The starting design was a 116-residue nanobody with this sequence: QVQLQESGGGLVQAGGSLRLSCAASGNISNFIAMGWYRQAPGKEREFVAGILNGLIAYADSVKGRFTISRDNAKNTVYLQMNSLKPEDTAVYYCAALGAVDGEGYWGQGTQVTVSS

It was modelled against a HEAT repeat domain-containing protein from Bacteroidota: MIKSDAKLKNIISVFSSGNKKLIAEAIDLLRDEQPFEGVIGLLVSLYDQTGNDDIKRAVESFMNDLKDQAVVPEVISEIRKGWKPQTISMLVSSCWQSGLNYSTHSSDLADVFIEGDYVTAVECMTVIEEFINEVSRNEKDEIIRKIEKSHFPPGSEKTALTAELISILKS

Here is the predicted structure of the unmutated complex.
């Protein structure tokens, strides 16, 4: 993460002006740059609050295009916040769409799988599948135990998905 | 019909202080960002200070003298202006970004005049 007070000032000035085109353009330009400290939290908060689809798509594209492995802890931190379900699912989706390596956060993804709605759980499983070969047998077994102890109600929409994830982890 | 209304402007001697307020009215949605801009005669409008989800930025010319703050419950933003200089003379505008509609809103402005 690169600290840049000048870039943060520019983003705040563009956003507070309320100019939708300039806001979307500013977000698009950030896709071509190394993320600066705090920008991810800013954009996630914007995505969670806005009803504007163009702004949402711009933030989603930014998250999907992240290239710097150093941002992974910040993305995970945002996923563990109390954002709306759509925001959480978008963030988890970015974990596999960006191609960054989240294998060191397999336990966090398992927690989000358990706690999240169906769409979020599908995204979590997709991310885990992308890095499954980098997760140790011991770690896979710990994830299985965690899922089995979660006590999903019988017939929940996640029952089949849970069985599939456990099967993947046991293979 | 969301409207922003500035207040607190006026005439003050150099070295003095003023506090600007900007209150939202109408069918109010929450705001993602709020800020202050100013336009001096013959100049382009410039950013003064802004808040975006608790993160604050200031123009270099006002840093250390001006303080922006926000009352999230009332969708109101304030600008405390200390150590005022004649070059701070301008019409000060409040602006905001609506959360739900993603639309920008601007106030009509309040005059601040700093006499030497």
């Amino acid at each position: 993460m690169i600290k840049s007070d000048a870039k943060l000032k520019n983003i705040i000035s563009v956003f507070s002006s309320g100019n939708k085109k300039l806001i979307a353009e500013a977000i698009d330009l950030l896709r071509d740059e190394q993320p600066f400290e705090g920008v991810i939290g800013l954009l996630v908060s914007l995505y969670d609050q806005t009803g504007n689809d163009d702004i949402k798509r711009a933030v989603e594209s930014f998250m999907n295009d992240l290239k710097d492995q150093a941002v992974v802890p910040e993305v995970i931190s945002e996923i563990r916040k109390g954002w709306k379900p759509q925001t959480i699912s978008m963030l988890v989706s970015s974990c596999w769409q960006s191609g960054l390596n989240y294998s060191t956060h397999s336990s966090d993804l398992a927690d989000v799988f358990i706690e999240g709605d169906y769409v979020t759980a599908v995204e979590c499983m997709t991310v885990i599948e992308e890095f499954i070969n980098e997760v140790s047998r011991n770690e896979k077994d710990e994830i299985i135990r965690k899922i089995e102890k979660s006590h999903f109600p019988p017939g929940s929409e996640k029952t089949a998905l849970t069985a599939e994830l456990i099967s993947i982890l046991k293979s | 019909q969301v409207q922003l209304q500035e207040s607190g402007g006026g005439l003050v001697q150099a070295g003095g202080s003023l506090r600007l307020s900007c209150a939202a009215s109408g069918n109010i949605s929450n705001f993602i960002a709020m800020g202050w801009y100013r336009q001096a005669p013959g100049k382009e409008r410039e950013f003064v200070a802004g808040i975006l989800n608790g993160l604050i930025a200031y123009a270099d010319s006002v840093k250390g003298r001006f303080t922006i703050s926000r009352d999230n419950a009332k969708n109101t933003v304030y600008l405390q202006m200390n150590s005022l200089k004649p070059e701070d003379t301008a019409v000060y505008y409040c602006a905001a970004l609506g959360a739900v509609d993603g639309e920008g809103y601007w106030g009509q402005g309040t005059q601040v005049t700093v006499s030497s």

Residues are numbered sequentially along each chain, not by an antibody scheme. All structures and binding outcomes here were computed, and none was measured.

The nanobody lay across a largely helical surface. Its A33, L52, L55 and L97 covered a hydrophobic patch formed by target L8, I12, F15, I23 and L42, while its I32 rested on target L46, Q49 and T50. From the framework, Y37 and W106 hydrogen-bonded to the target backbone around S17, and D60 formed a salt bridge with target K9. CDR3 made backbone hydrogen bonds to target G18 and G51. This design served as the initial lead.

One would expect the G35Y+A96N+A99Q variant to bind far more weakly than the current lead. Binder G35 in CDR1 and A96 in CDR3 had only grazed target S16, while A99 had touched target Q49 and bonded to the G51 backbone. The variant could not be placed reliably on the target. Larger side chains may have lacked room, but no single change could be blamed.

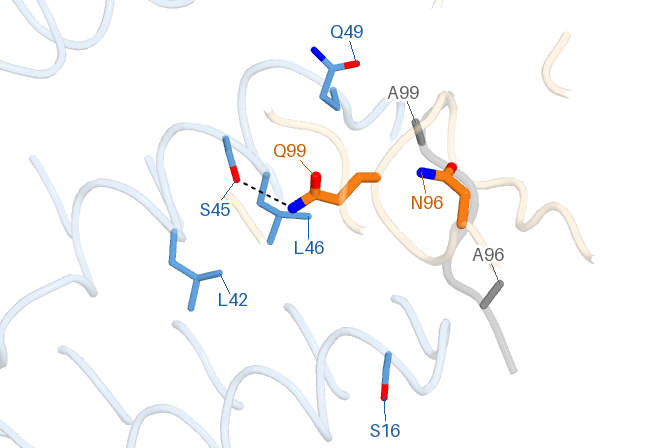
Binder changes A99Q and A96N with target S16, L46 and Q49, showing old side chains in gray, new ones in orange and target residues in blue. Dashes in these pictures mark polar contacts in a single prediction; the text follows the consensus of the predictions, so the two can differ.

For binding, A33W+L97V+V100Q was predicted to be highly detrimental. Binder A33 had fitted against target F15 and S16, L97 had reached G18 and I23, and V100 had bonded through its backbone to G51. Again no trustworthy complex emerged. Tryptophan plausibly overfilled the alanine's space, and valine may have fallen short of target I23.

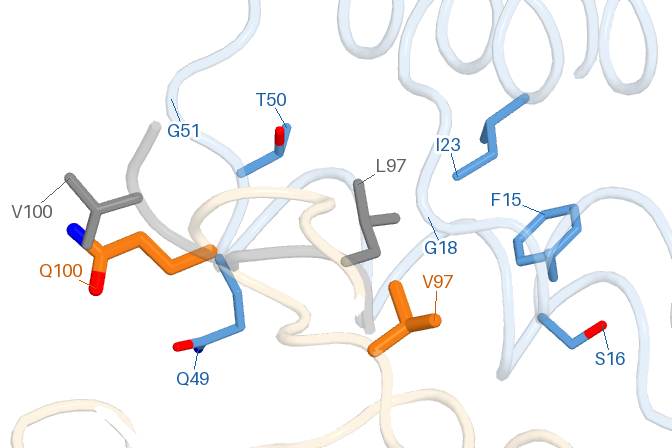
Binder changes L97V and V100Q with target F15, G18, I23 and G51.

With A57Y, modelled binding came out weaker than for the current lead. The CDR2 tyrosine kept the alanine's contacts with target K9 and I12 and added a hydrogen bond to target D5. However, binder D60 lost its salt bridge to K9, which now lay against binder F47. The ring may have displaced the lysine at a cost the new bond did not repay.

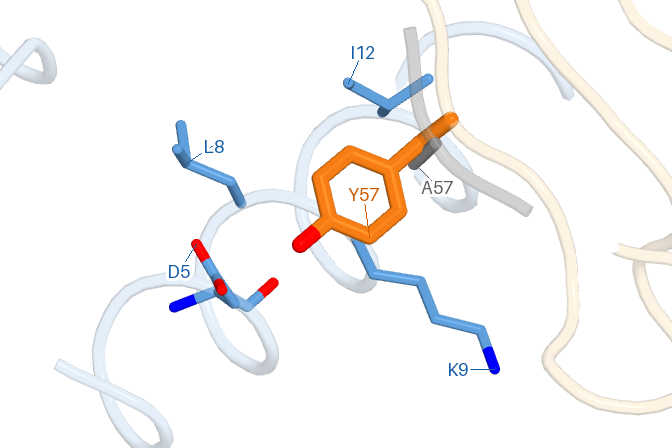
Binder change A57Y with target D5, L8, K9 and I12.

The computed verdict on Y58D was essentially unaffected binding. Tyrosine and aspartate alike only skimmed target K9 from this CDR2 position, so the new negative charge apparently found no partner. The lead was unchanged.

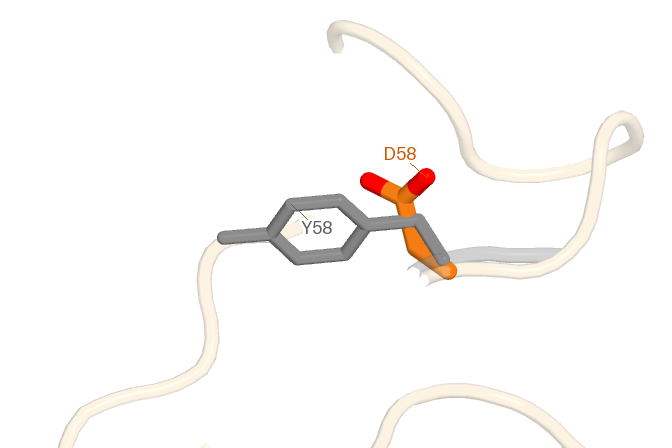
Binder change Y58D, with no target residue near enough to be drawn.

The next variant carried I32F in CDR1, and the predicted outcome was an improvement. Isoleucine had touched target L46, Q49 and T50. Phenylalanine gave up T50 but extended to F15, L42 and S45, probably filling the hydrophobic groove between the helices more completely. Binder N53 lost its hydrogen bonds to target S45 and Q49, and the backbone bond from binder A99 moved from target G51 to T50. I32F was carried forward.

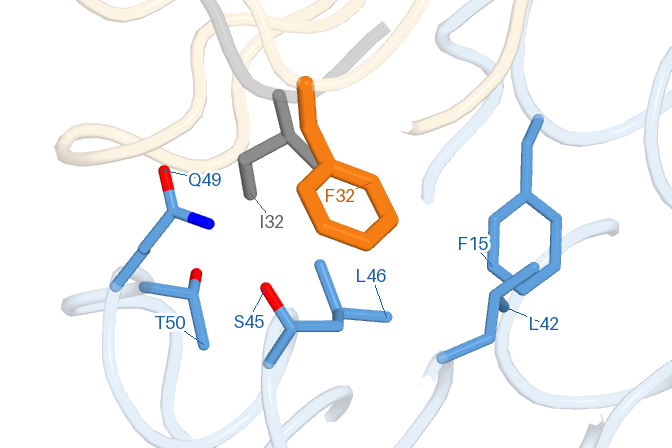
Binder change I32F with target F15, L42, S45, L46 and Q49.

N53Y+Y58W+G104N was expected to bind much more weakly than the current lead. In CDR2, the tyrosine settled on target G41 and L42, where asparagine had made little contact, and W58 remained peripheral. In CDR3, N104 bonded to the backbone of target F15, S16 and G18, whereas glycine had bonded only to G18. Yet binder Y37, L97 and A99 lost packing against target S16, G18 and Q49, respectively, suggesting that the added bulk disturbed the surrounding fit.

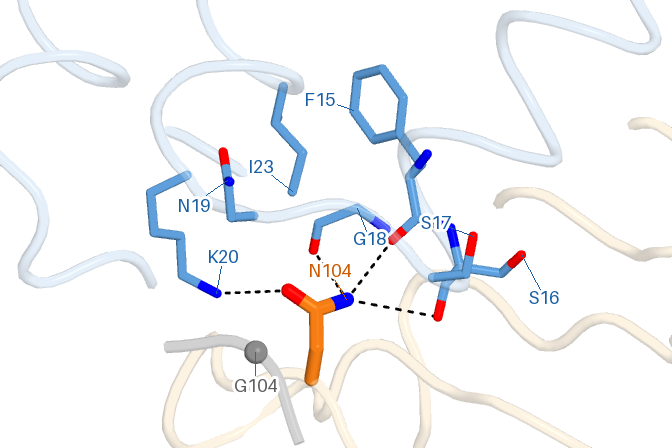
Binder change G104N with target F15, S16, S17 and G18.

L52A+A99P+V100E was predicted to benefit binding. Shortening binder L52 in CDR2 removed its packing on target I11, I12 and F15 and left only a glancing contact with L42. In CDR3, P99 stayed against target Q49, while E100 had no consistent partner, and the earlier backbone bonds at both positions were gone. Meanwhile, binder N53 regained its bond to target S45, L55 met target L42, and F47 met target K9. Alanine may have relieved crowding beside F32, or proline may have stiffened the loop, but the contacts did not settle this. All three changes entered the lead.

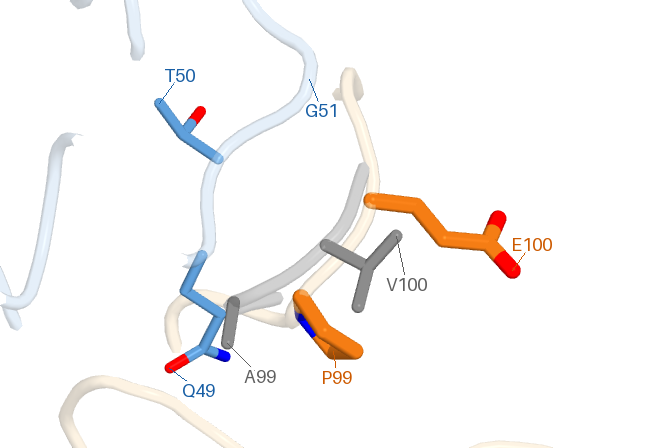
Binder changes A99P and V100E with target Q49, T50 and G51.

With F31A+L97I+D101E, computed binding was far weaker than for the current lead. Binder position 31 remained marginal to target Q49, and E101 gained packing on target G51 and N52. Isoleucine at 97 kept target G18 but lost I23, while binder A33 lost target S16 and N53 lost its bond to S45. As with valine earlier, a side chain branched close to the backbone may have suited position 97 less well than leucine, although neither was tested alone.

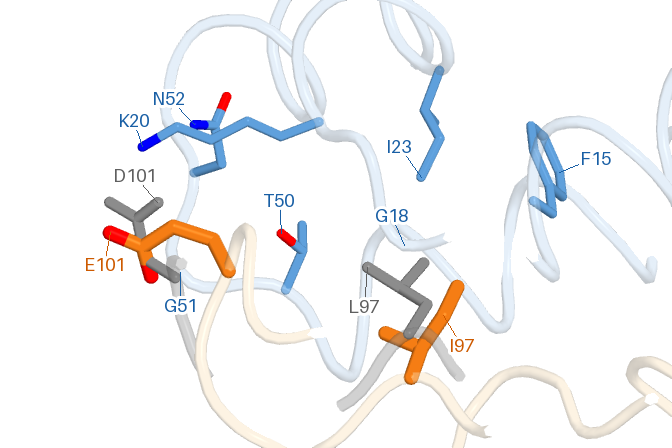
Binder changes L97I and D101E with target G18, I23, G51 and N52.

For F32L+A52I+P99L, the prediction was much poorer binding. Binder L32 retained only target L46 from the groove that phenylalanine had spanned. I52 reached target I12, F15 and L42, and L99 touched Q49 as proline had, but binder L55 came away from target L8 and L42. Hydrophobic bulk at 52 did not appear to substitute for the ring at 32.

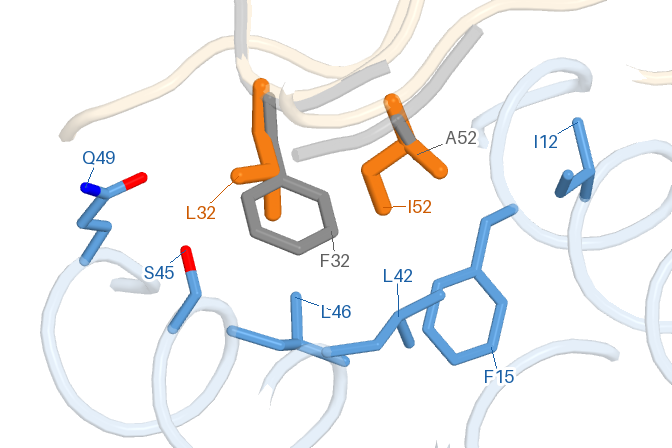
Binder changes F32L and A52I with target I12, F15, L42 and L46.

Another variant introduced F32L+A57T+A95V, and the modelled result was a steep decline. Binder L32 lay on target L46, Q49 and T50, like the original isoleucine, and missed F15 and L42. T57 preserved the alanine's contacts. V95, at the base of CDR3, pressed on target S16, while binder A33 lost that contact and Y37 lost bonds to target S16 and S17. Both an underfilled groove and crowding at the serines may have contributed.

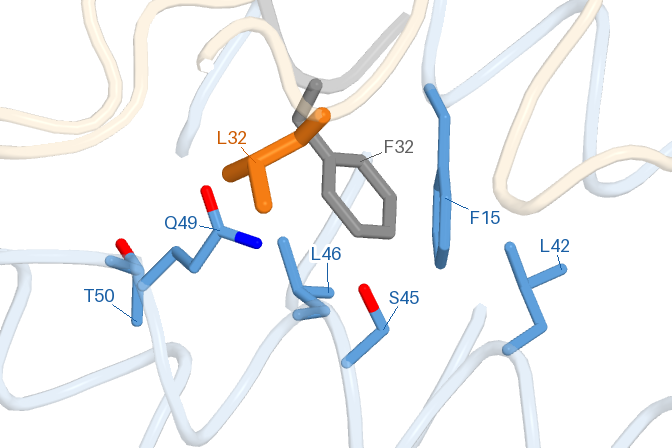
Binder change F32L with target F15, L42, L46, Q49 and T50.

One would expect N30R+G102I+E103T to bind more tightly than the current lead. In CDR1, arginine lay along target Q49 and hydrogen-bonded to it, where asparagine had scarcely reached. In CDR3, isoleucine replaced a glycine that had made little contact and packed on target K20, N52 and I55. Position 103 stayed marginal, and binder L97 gained target F15, although Y37 packing and an A96 backbone bond at target S16 were lost. The longer side chains at 30 and 102 probably extended the interface, though their shares were not separated. All three changes were retained.

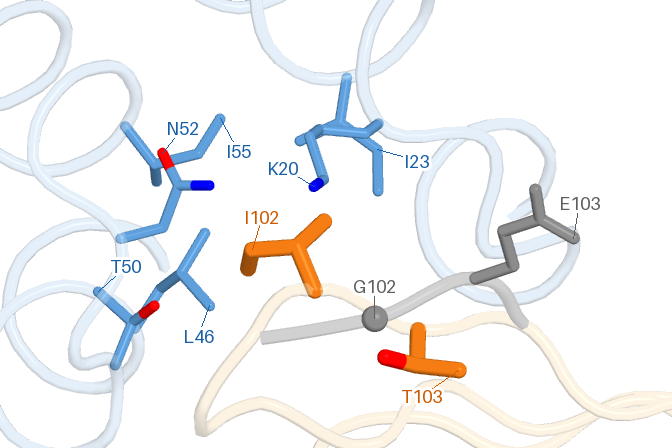
Binder changes G102I and E103T with target K20, N52 and I55, the old binder overlaid on the new pose.

A96L+P99S+G104H, all in CDR3, was predicted to be detrimental. Binder L96 found no lasting contact, S99 added a hydrogen bond to target Q49, and H104 packed on target S16 to G18 with additional backbone bonds. However, binder R30 lost its bond to Q49, and F32 lost its packing there. Serine may have competed with the arginine, and once more extra bonds from position 104 came without a net gain.

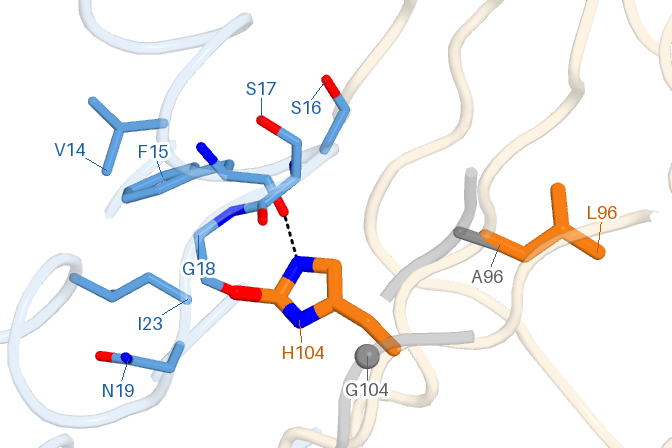
Binder changes G104H and A96L with target F15, S16, S17 and G18.

With R30N+F32L+A52L, modelled binding fell far below that of the current lead. Binder N30 no longer held target Q49, and L32 touched only L42 and L46. L52 recovered target I12, F15 and L42, but neighbouring binder N53 lost its bonds to target G41 and S45, and L55 lost G38. This was consistent with a large residue at 52 pushing CDR2 outward, though the CDR1 changes could also account for the decline.

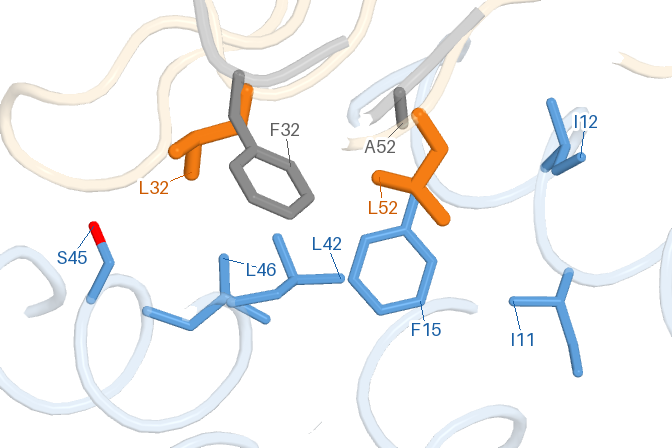
Binder changes F32L and A52L with target I12, F15, L42 and L46, the old binder overlaid on the new pose.

The computed verdict on F32L+N53Q+Y58K was much poorer binding. Binder L32 missed target F15 and L42. Q53 kept target S45 and L42 but lacked the asparagine's bond to the G41 backbone, and K58 remained peripheral. Binder R30 and P99 both lost target Q49, and a new salt bridge from binder D101 to target K20 was apparently insufficient compensation.

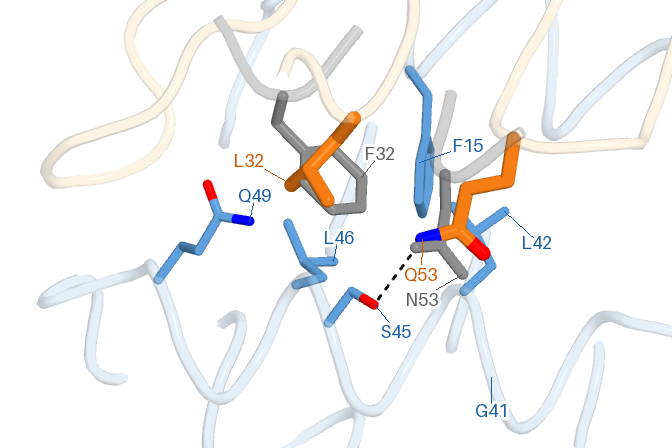
Binder changes F32L and N53Q with target F15, G41, L42 and S45.

A further variant combined R30N+F32L+I102D, and predicted binding declined. Binder N30 only brushed target Q49, and L32 again missed F15 and L42. D102 stayed against target K20 and hydrogen-bonded to T50 and the backbone of G51 and N52, but gave up I55. Binder P99 and E100 lost their backbone bonds to target T50, and N53 its bond to S45. The aspartate seemed able to engage this loop, but did not make up for the combined losses.

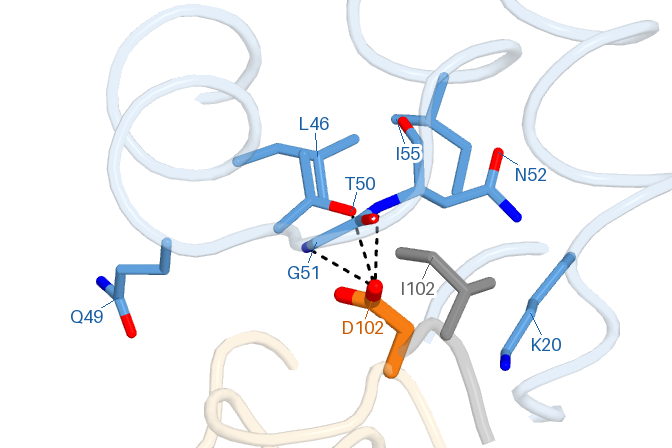
Binder change I102D with target K20, T50, G51, N52 and I55.

The best design overall carried N30R+I32F+L52A+A99P+V100E+G102I+E103T. It had a confidently modelled interface and was predicted to bind far better than the starting design. Its sequence was: QVQLQESGGGLVQAGGSLRLSCAASGNISRFFAMGWYRQAPGKEREFVAGIANGLIAYADSVKGRFTISRDNAKNTVYLQMNSLKPEDTAVYYCAALGPEDITGYWGQGTQVTVSS

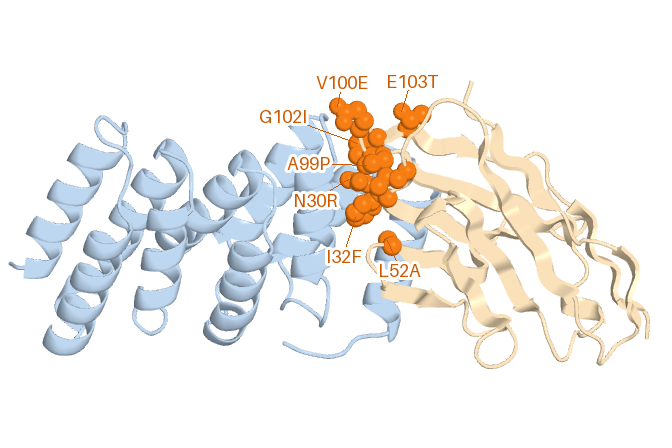
The final complex, with the target in pale blue, the binder in pale orange and side chains that differ from the start as orange spheres.

The predictions favored, most clearly, phenylalanine at binder position 32, filling the groove lined by target F15, L42 and L46. It was the only improvement isolated as a single change, and every variant with leucine there fared worse, albeit alongside other changes. With less certain individual credit, they favored a long hydrogen-bond donor at 30 for target Q49, a hydrophobic residue at 102 for target K20 and I55, alanine at 52 and proline at 99. The lead also relied on binder L55 and L97 over the hydrophobic patch, N53 against target G41 and S45, Y37 and W106 at target S17, D60 and K63 pairing with target K9 and D5, and CDR3 backbone bonds to target G18 and T50 to N52.

The predictions argued against tyrosine at binder position 57 and, from combined changes only, against added bulk at 33, 35, 95, 96 and 104, which faced target F15 to G18. In these models the target preferred a well-filled groove with small residues over its serine-rich stretch, and extra hydrogen bonds did not help when existing contacts were lost along the way.